A binder for this site had to cover exposed nonpolar side chains while also accommodating the charged groups around them, which are costly to strip of water. The target was a DNA-binding response regulator from Bacillaceae, possibly a single domain of it, and the binder was a helical miniprotein of 83 residues. All structures and outcomes here were model predictions, with no experimental testing.

Target sequence: MGKRILVAEDEVRISHLLKMYLERETYTVELVADGELALKKALSESFDLIILDILMPGRDGFSVLEEVRKTKTTPVIMLSAKGESQDLKRGEELGANEYILKPFSPRDVVTKINALLS

Starting binder: QRRRRRRRRLIAALNDEIFEMRDFFVDLLKKGQTAKANLKFKAFIDYNYDIIKDDDDDDDVKKLKKTLKEQEKLFKKAKKKYA

Predicted structure:
Amino acid sequence: MGKRILVAEDEVRISHLLKMYLERETYTVELVADGELALKKALSESFDLIILDILMPGRDGFSVLEEVRKTKTTPVIMLSAKGESQDLKRGEELGANEYILKPFSPRDVVTKINALLS
Amino acid sequence: QRRRRRRRRLIAALNDEIFEMRDFFVDLLKKGQTAKANLKFKAFIDYNYDIIKDDDDDDDVKKLKKTLKEQEKLFKKAKKKYA
Repeated sequence: MGKRILVAEDEVRISHLLKMYLERETYTVELVADGELALKKALSESFDLIILDILMPGRDGFSVLEEVRKTKTTPVIMLSAKGESQDLKRGEELGANEYILKPFSPRDVVTKINALLS
Repeated sequence: QRRRRRRRRLIAALNDEIFEMRDFFVDLLKKGQTAKANLKFKAFIDYNYDIIKDDDDDDDVKKLKKTLKEQEKLFKKAKKKYA
């Protein structure tokens, strides 16, 4: 019954931390560190939620979100190091469900995920 | 100011979260999952230290550093006992 979450984040410290907290909540977590691989998996596999860093090698998170939204309504949480209002607005316009600034409380992220998947 | 308030709230939340995670790592060791425990504990500790690495002045930062050192000691002790 566990839900599947894709985490697209190239910083290993952050991705391992998120995987740890999410698996504690009984989620199944798949990590990718590359925007192109993130897009490929998001389109070819079924995930219940996607955590998507904006800055990644290959393809940035906004571009991944834009492509995913052409065919899917999967909940997406964007991770950003910058809290500029333009990035927040762009994420909303492209269809992100939540926007989280780095650094973050891992518990806070779990709470948002639980709410989106409840 | 907004950034400073947000950071203070973050550090306070991390301080609270440490006590929730305390038993989690020990339980992994008790189950014989030592490699998993090491990996998860390292990710947890590294993230918390990274957040506070450049700030030594705040009382909340000092509390977090102290709590992280205690967590490391407890984890090491648990590894000797269960692993």

Each trial was compared with the baseline, meaning the best design up to that point.

## Trial 1: D50S

Asp50, in binder helix 2, lay against the target's Arg13 and formed a salt bridge with it. Replacing it gave a predicted gain, and D50S entered the baseline. Serine only grazed Arg13, so the contacts did not explain the improvement, though exposed salt bridges often contribute little.

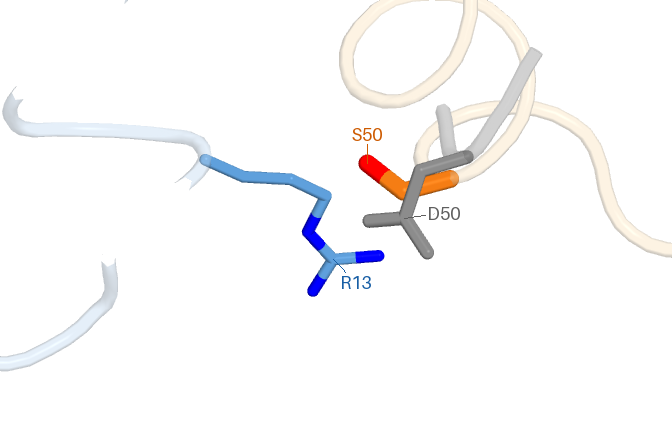
D50S beside target Arg13, with the old side chain gray, the new one orange and target residues blue. Only one of the repeated predictions is pictured each time, with dashes for its possible hydrogen bonds; the description keeps to bonds found in a majority of the models.

## Trial 2: D60L

Asp60, in binder helix 3, had no lasting contact with the target. The prediction was essentially unchanged, and aspartate stayed. Leucine made no steady contact either, although the binder's Arg6 lost its hydrogen bond to the backbone of target Leu101.

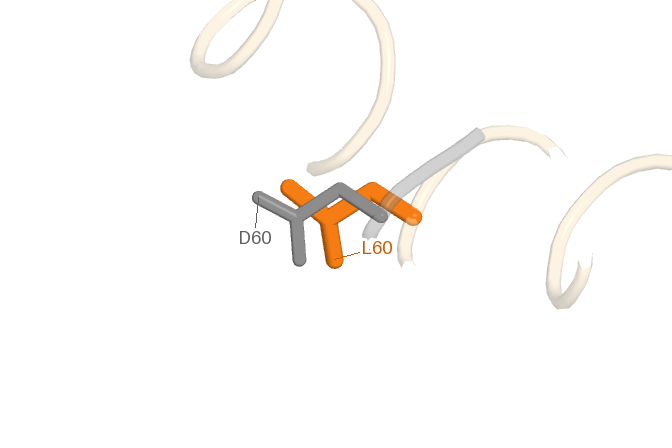
D60L, with no target residue near enough to draw.

## Trial 3: L10W

Leu10, in binder helix 1, rested on the target loop of Pro103, Phe104 and Ser105. Tryptophan brought a predicted loss and was dropped. It touched only Ser105. The binder's Arg6 lost its backbone hydrogen bonds to the target, and binder Glu17 traded its bond to target Ser105 for a salt bridge with target Arg107. The bulky indole probably disturbed the fit along the loop.

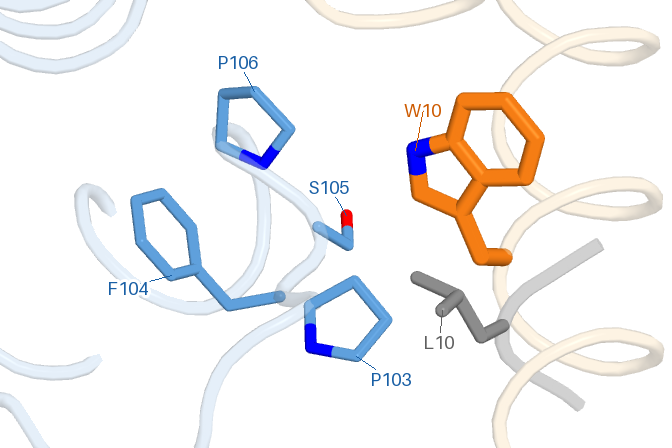
L10W with target Pro103, Phe104, Ser105 and Pro106.

## Trial 4: F25V

Phe25, in binder helix 1, leaned on the target's Met20. The result was a predicted loss, so phenylalanine remained. Valine made no steady target contact and was probably too short to reach the methionine.

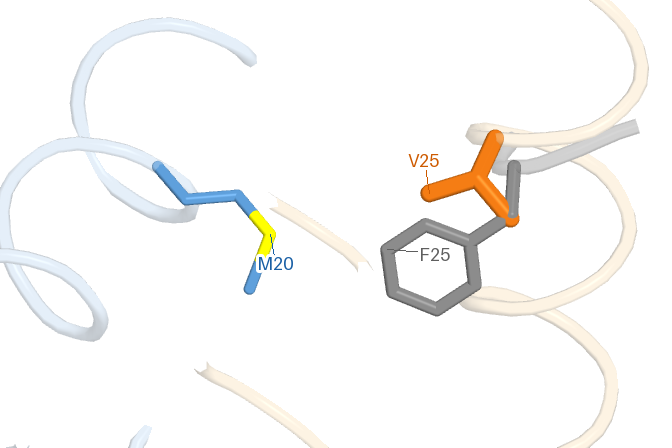
F25V near target Met20.

## Trial 5: F44M and Y47F

In binder helix 2, Phe44 touched target Met20, while Tyr47 contacted target Leu17, Phe104 and Pro106 and hydrogen-bonded to the Phe104 backbone. The pair was set aside after a predicted loss. Met44 merely brushed target Leu17 and Met20, and Phe47, lacking the hydroxyl, lost both interactions with Phe104. Either replacement could have been responsible.

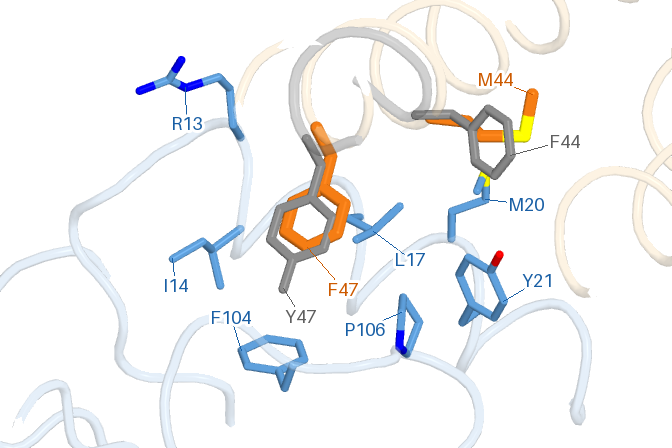
F44M and Y47F with target residues including Leu17, Met20, Phe104 and Pro106.

## Trial 6: E17F

Glu17, in binder helix 1, hydrogen-bonded to target Tyr21 and Ser105 and lay against target Arg107. A large predicted loss ruled the replacement out. The complex could not be modelled reliably, plausibly because a phenyl ring cannot take over those hydrogen bonds.

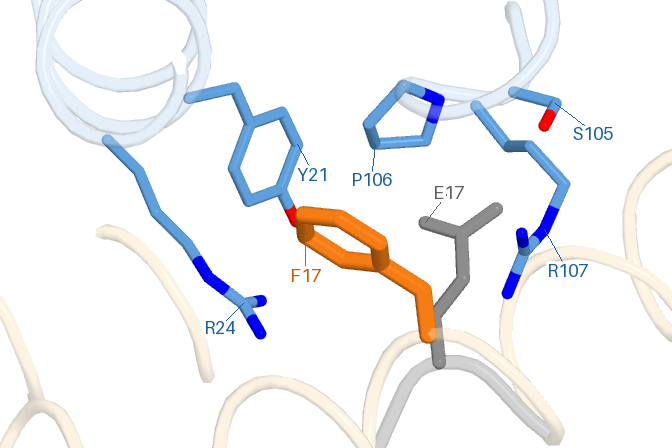
E17F with target residues including Tyr21, Ser105 and Arg107.

## Trial 7: D46S

Asp46, in binder helix 2, sat against target Arg13. Serine produced neither a predicted gain nor a loss, and the baseline stood. It kept the contact, and binder Tyr47 now touched Arg13 too. A negative charge seemed unnecessary here.

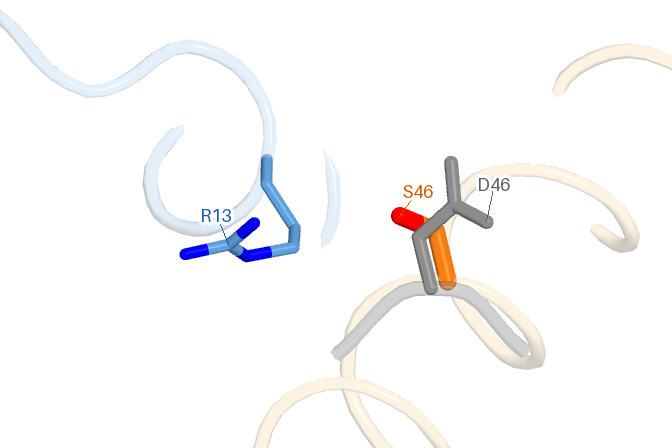
D46S beside target Arg13.

## Trial 8: L14F

Leu14, in binder helix 1, only skimmed target Ser105 and Pro106. This trial ended in a predicted loss, and leucine was retained. Phenylalanine did contact Pro106, and new salt bridges appeared elsewhere, but binder Tyr47 lost Pro106 and binder Glu17 lost its bond to Ser105. The ring may have crowded out more useful interactions.

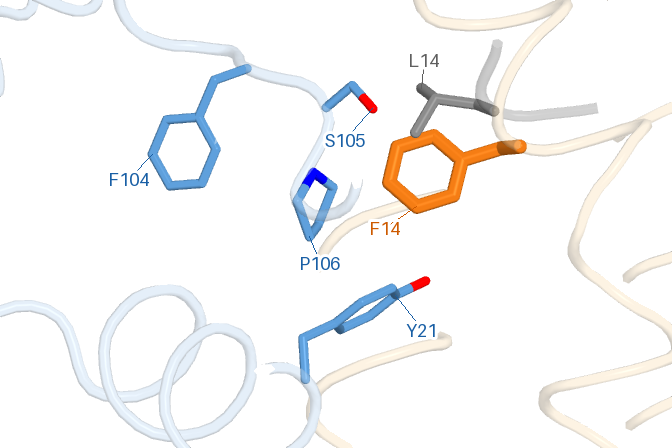
L14F with target Tyr21, Phe104, Ser105 and Pro106.

## Trial 9: E17Y

Tyrosine replaced binder Glu17, the partner of target Tyr21, Ser105 and Arg107. The predicted loss was large, and the variant was discarded. No dependable binding arrangement emerged. A hydroxyl on a long, rigid ring apparently could not stand in for the carboxylate.

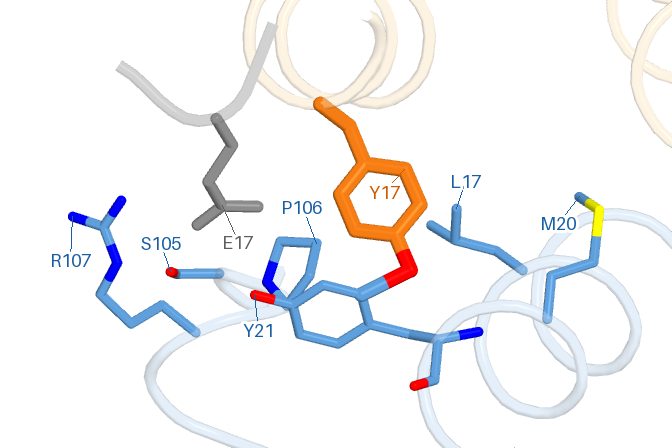
E17Y with target residues including Tyr21, Ser105 and Arg107.

## Trial 10: E17R

Arginine replaced the same binder glutamate, which bonded to target Tyr21 and Ser105 beside Arg107. It caused a large predicted loss, so Glu17 stayed. The binder's placement was again uncertain. Repulsion from Arg107 may have contributed, but all three substitutes were larger than glutamate and lacked its carboxylate, suggesting a shared problem.

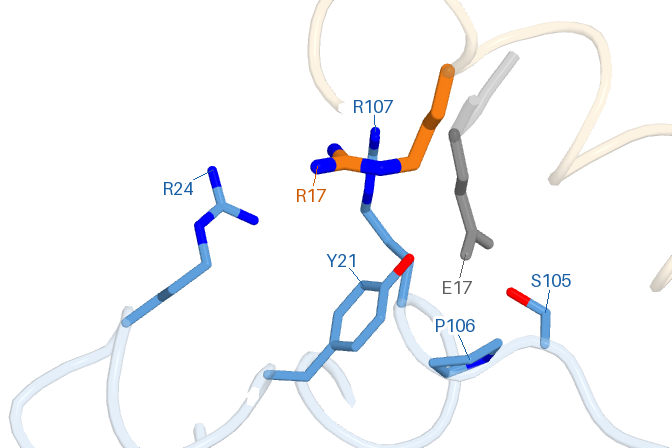
E17R overlaid on the baseline pose, with target residues including Tyr21, Ser105 and Arg107.

## Trial 11: I51V

Ile51, in binder helix 2, touched target Pro103. Trimming it by one carbon yielded a predicted gain, and I51V was carried forward. Valine kept the same contact, which left the improvement unexplained.

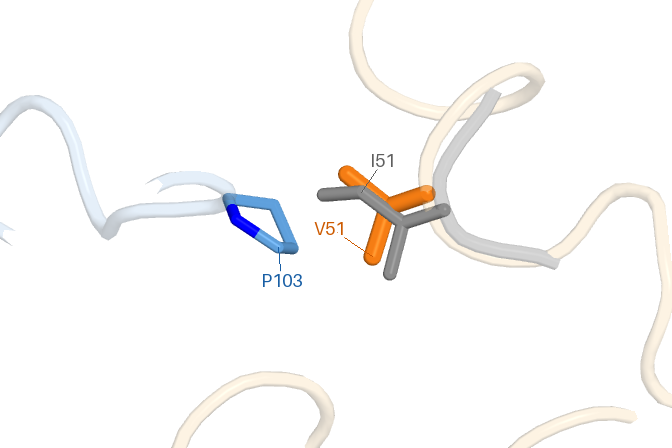
I51V beside target Pro103.

## Trial 12: F24Y

Phe24, in binder helix 1, lay across target Met20 and Arg24. The prediction held level, and the baseline kept phenylalanine. Tyrosine preserved both contacts, and its hydroxyl found no evident partner.

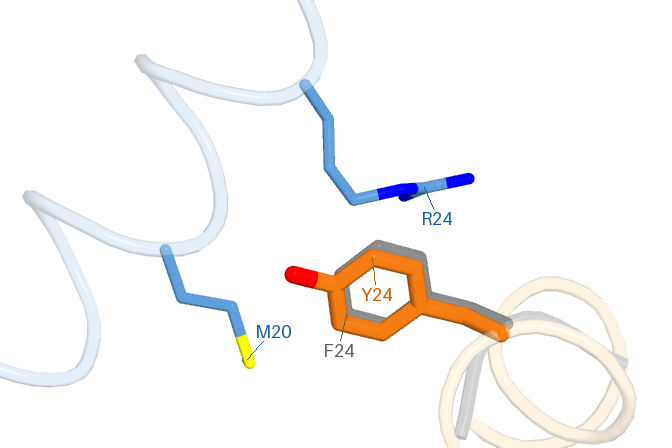
F24Y with target Met20 and Arg24.

## Trial 13: F24N

Asparagine replaced the same binder ring over target Met20 and Arg24. A predicted loss followed, and it was not kept. Asparagine touched Arg24 but not Met20. Since tyrosine had been tolerated, the position probably needed enough nonpolar surface to cover the methionine.

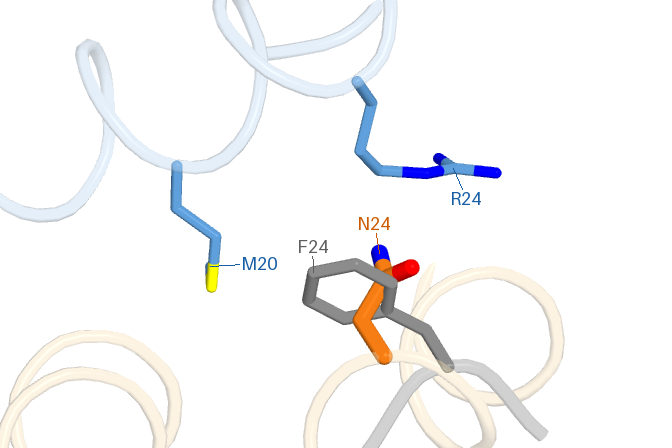
F24N with target Met20 and Arg24.

## Trial 14: K40Y

Lys40, in binder helix 2, ran along target Met20 and formed a salt bridge with target Glu23. Tyrosine joined the baseline with a predicted gain. It kept the Met20 contact and hydrogen-bonded to Glu23. Binder Ala43 and Phe44 picked up target Arg13 and Leu17, respectively, while binder Val51 lost target Pro103. The ring likely covered methionine better than a flexible lysine, while still offering the acid a donor.

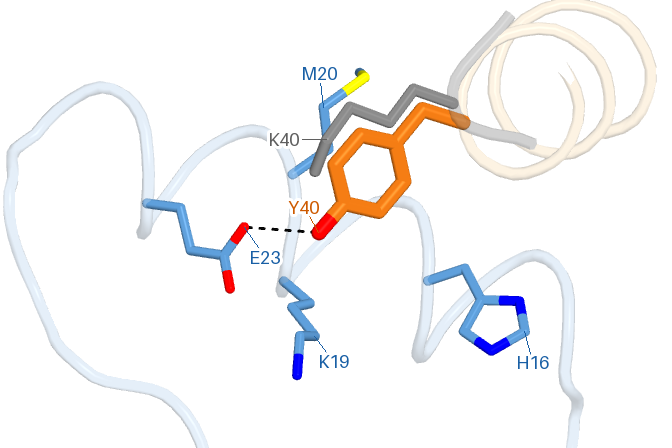
K40Y with target His16, Lys19, Met20 and Glu23.

## Trial 15: M21A

Met21, in binder helix 1, nestled among target Met20, Tyr21 and Arg24. Shortening it led to a predicted loss, and methionine stayed. Alanine scarcely reached Tyr21 and Arg24 and missed Met20, presumably leaving a gap.

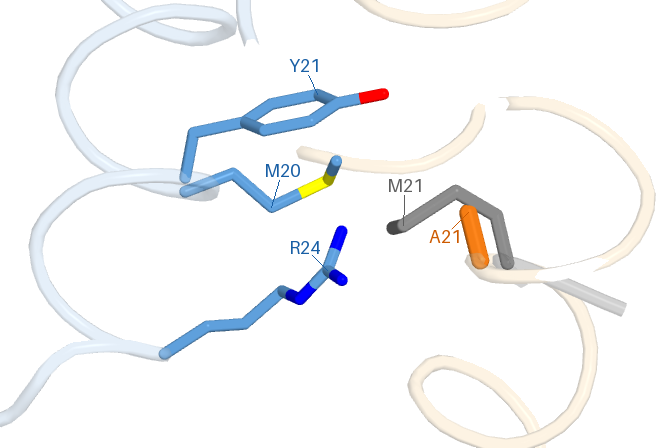
M21A with target Met20, Tyr21 and Arg24.

## Trial 16: I18V and F24Y

In binder helix 1, Ile18 had no steady target contact, and Phe24 covered target Met20 and Arg24. Together the replacements gave a predicted gain, and both were adopted. Val18 remained off the target and Tyr24 kept the old contacts. Elsewhere, binder Lys36 formed a salt bridge with target Glu23, and binder Phe44 and Val51 reached target Tyr21 and Pro103, respectively. The helices may have settled differently. F24Y alone had been neutral, but on an earlier baseline, so neither replacement could be given the credit.

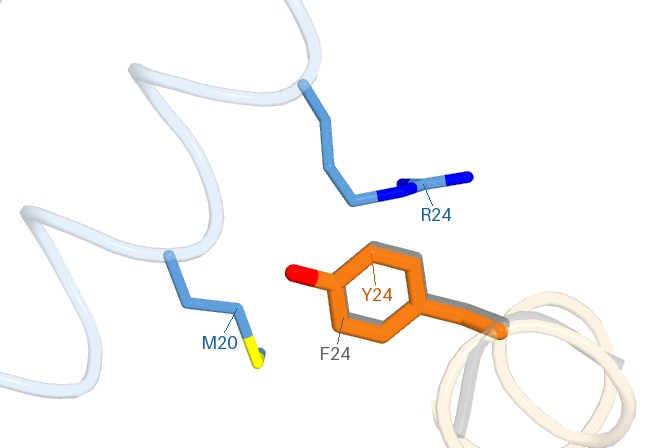
F24Y with target Met20 and Arg24.

## Trial 17: Y40E

Binder Tyr40 covered target Met20 and hydrogen-bonded to target Glu23. Glutamate was rejected with a predicted loss. It still touched Met20 but placed a negative charge near Glu23, and binder Arg6 lost its bond to the target's Pro103 backbone. Repulsion was a likely cause, since lysine and tyrosine could both pair with that acid.

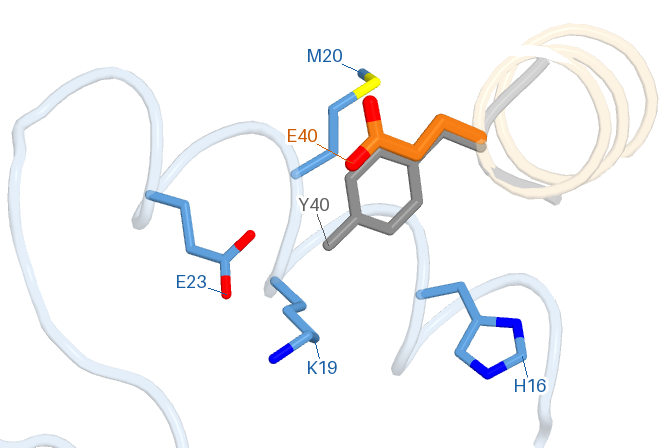
Y40E with target His16, Lys19, Met20 and Glu23.

## Trial 18: R6D and A43K

Arg6, in binder helix 1, hydrogen-bonded to the target's Pro103 backbone, and Ala43, in helix 2, touched target Arg13 and His16. The combination produced a large predicted loss and was abandoned. Asp6 had no steady contact, while Lys43 kept both of alanine's. The missing hydrogen bond, a positive charge beside Arg13, or both could have been to blame.

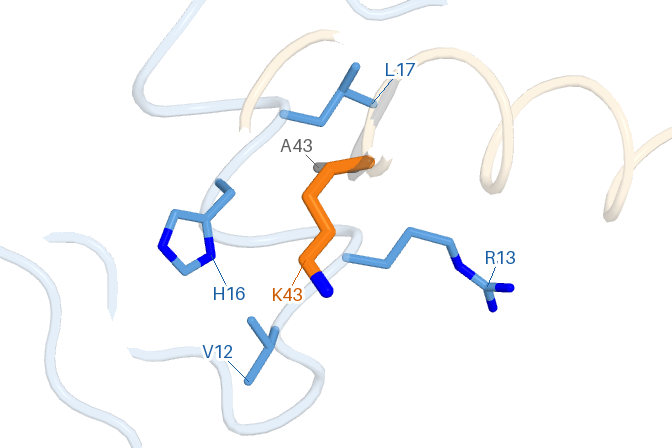
A43K with target Val12, Arg13, His16 and Leu17.

## Trial 19: D16E and M21I

In binder helix 1, Asp16 made no lasting target contact, and Met21 touched target Met20 and Arg24. The predicted outcome was a draw, leaving the baseline intact. Glu16 formed a salt bridge with target Arg107 and Ile21 added target Tyr21, but binder Glu17 and Phe44 both lost their interactions with that tyrosine. These effects may have cancelled.

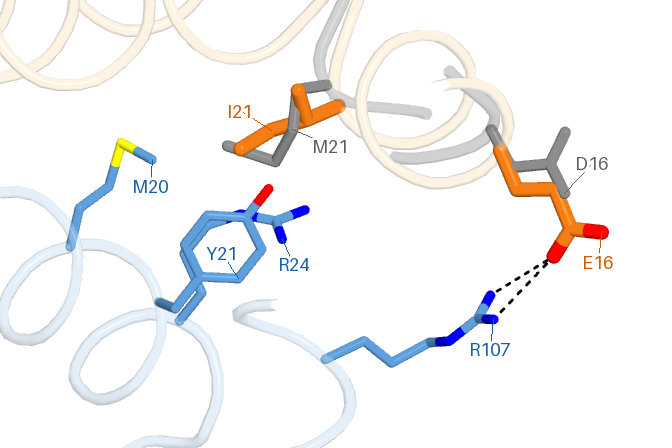
D16E and M21I with target Met20, Tyr21, Arg24 and Arg107.

## The best design and its lessons

The best design carried I18V, F24Y, K40Y, D50S and I51V. It showed a large predicted gain over the start, with a confidently modelled interface.

Final binder: QRRRRRRRRLIAALNDEVFEMRDYFVDLLKKGQTAKANLYFKAFIDYNYSVIKDDDDDDDVKKLKKTLKEQEKLFKKAKKKYA

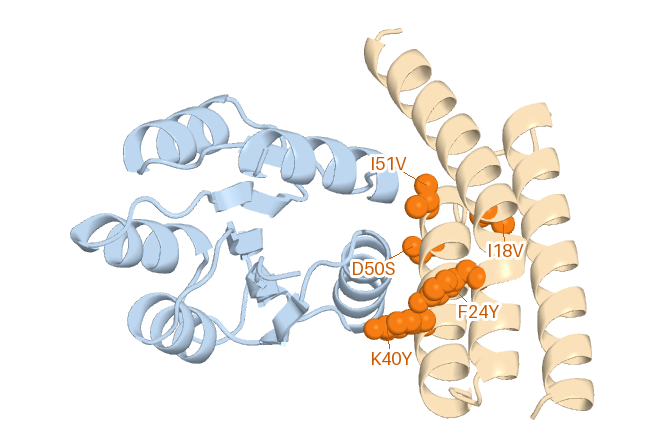
The final complex, with the target pale blue, the binder pale orange and replaced side chains as orange spheres.

The predictions favored surrounding target Met20 with substantial nonpolar side chains at binder positions 21, 24, 25, 40 and 44. Position 24 accepted either phenylalanine or tyrosine, and tyrosine suited position 40, where it also bonded to target Glu23. Smaller residues at 21, 24 or 25 and an acid at 40 were disfavored.

Along target residues 103 to 107, the models favored precise polar contacts and modest bulk. Binder Glu17 was the most sensitive position tested singly, and aromatic or basic substitutes are best avoided there. Binder positions 10 and 14 preferred leucine to the aromatics tried, and 51 preferred valine to isoleucine. The backbone hydrogen bonds from binder Arg6 and Tyr47 looked worth keeping, as did Ala43 and Phe44, though each was changed only in a pair. Target Arg13 did not appear to need an acid at binder position 46 or 50. Overall, the predictions favored a well-covered methionine, a glutamate beside the loop and no crowding around it.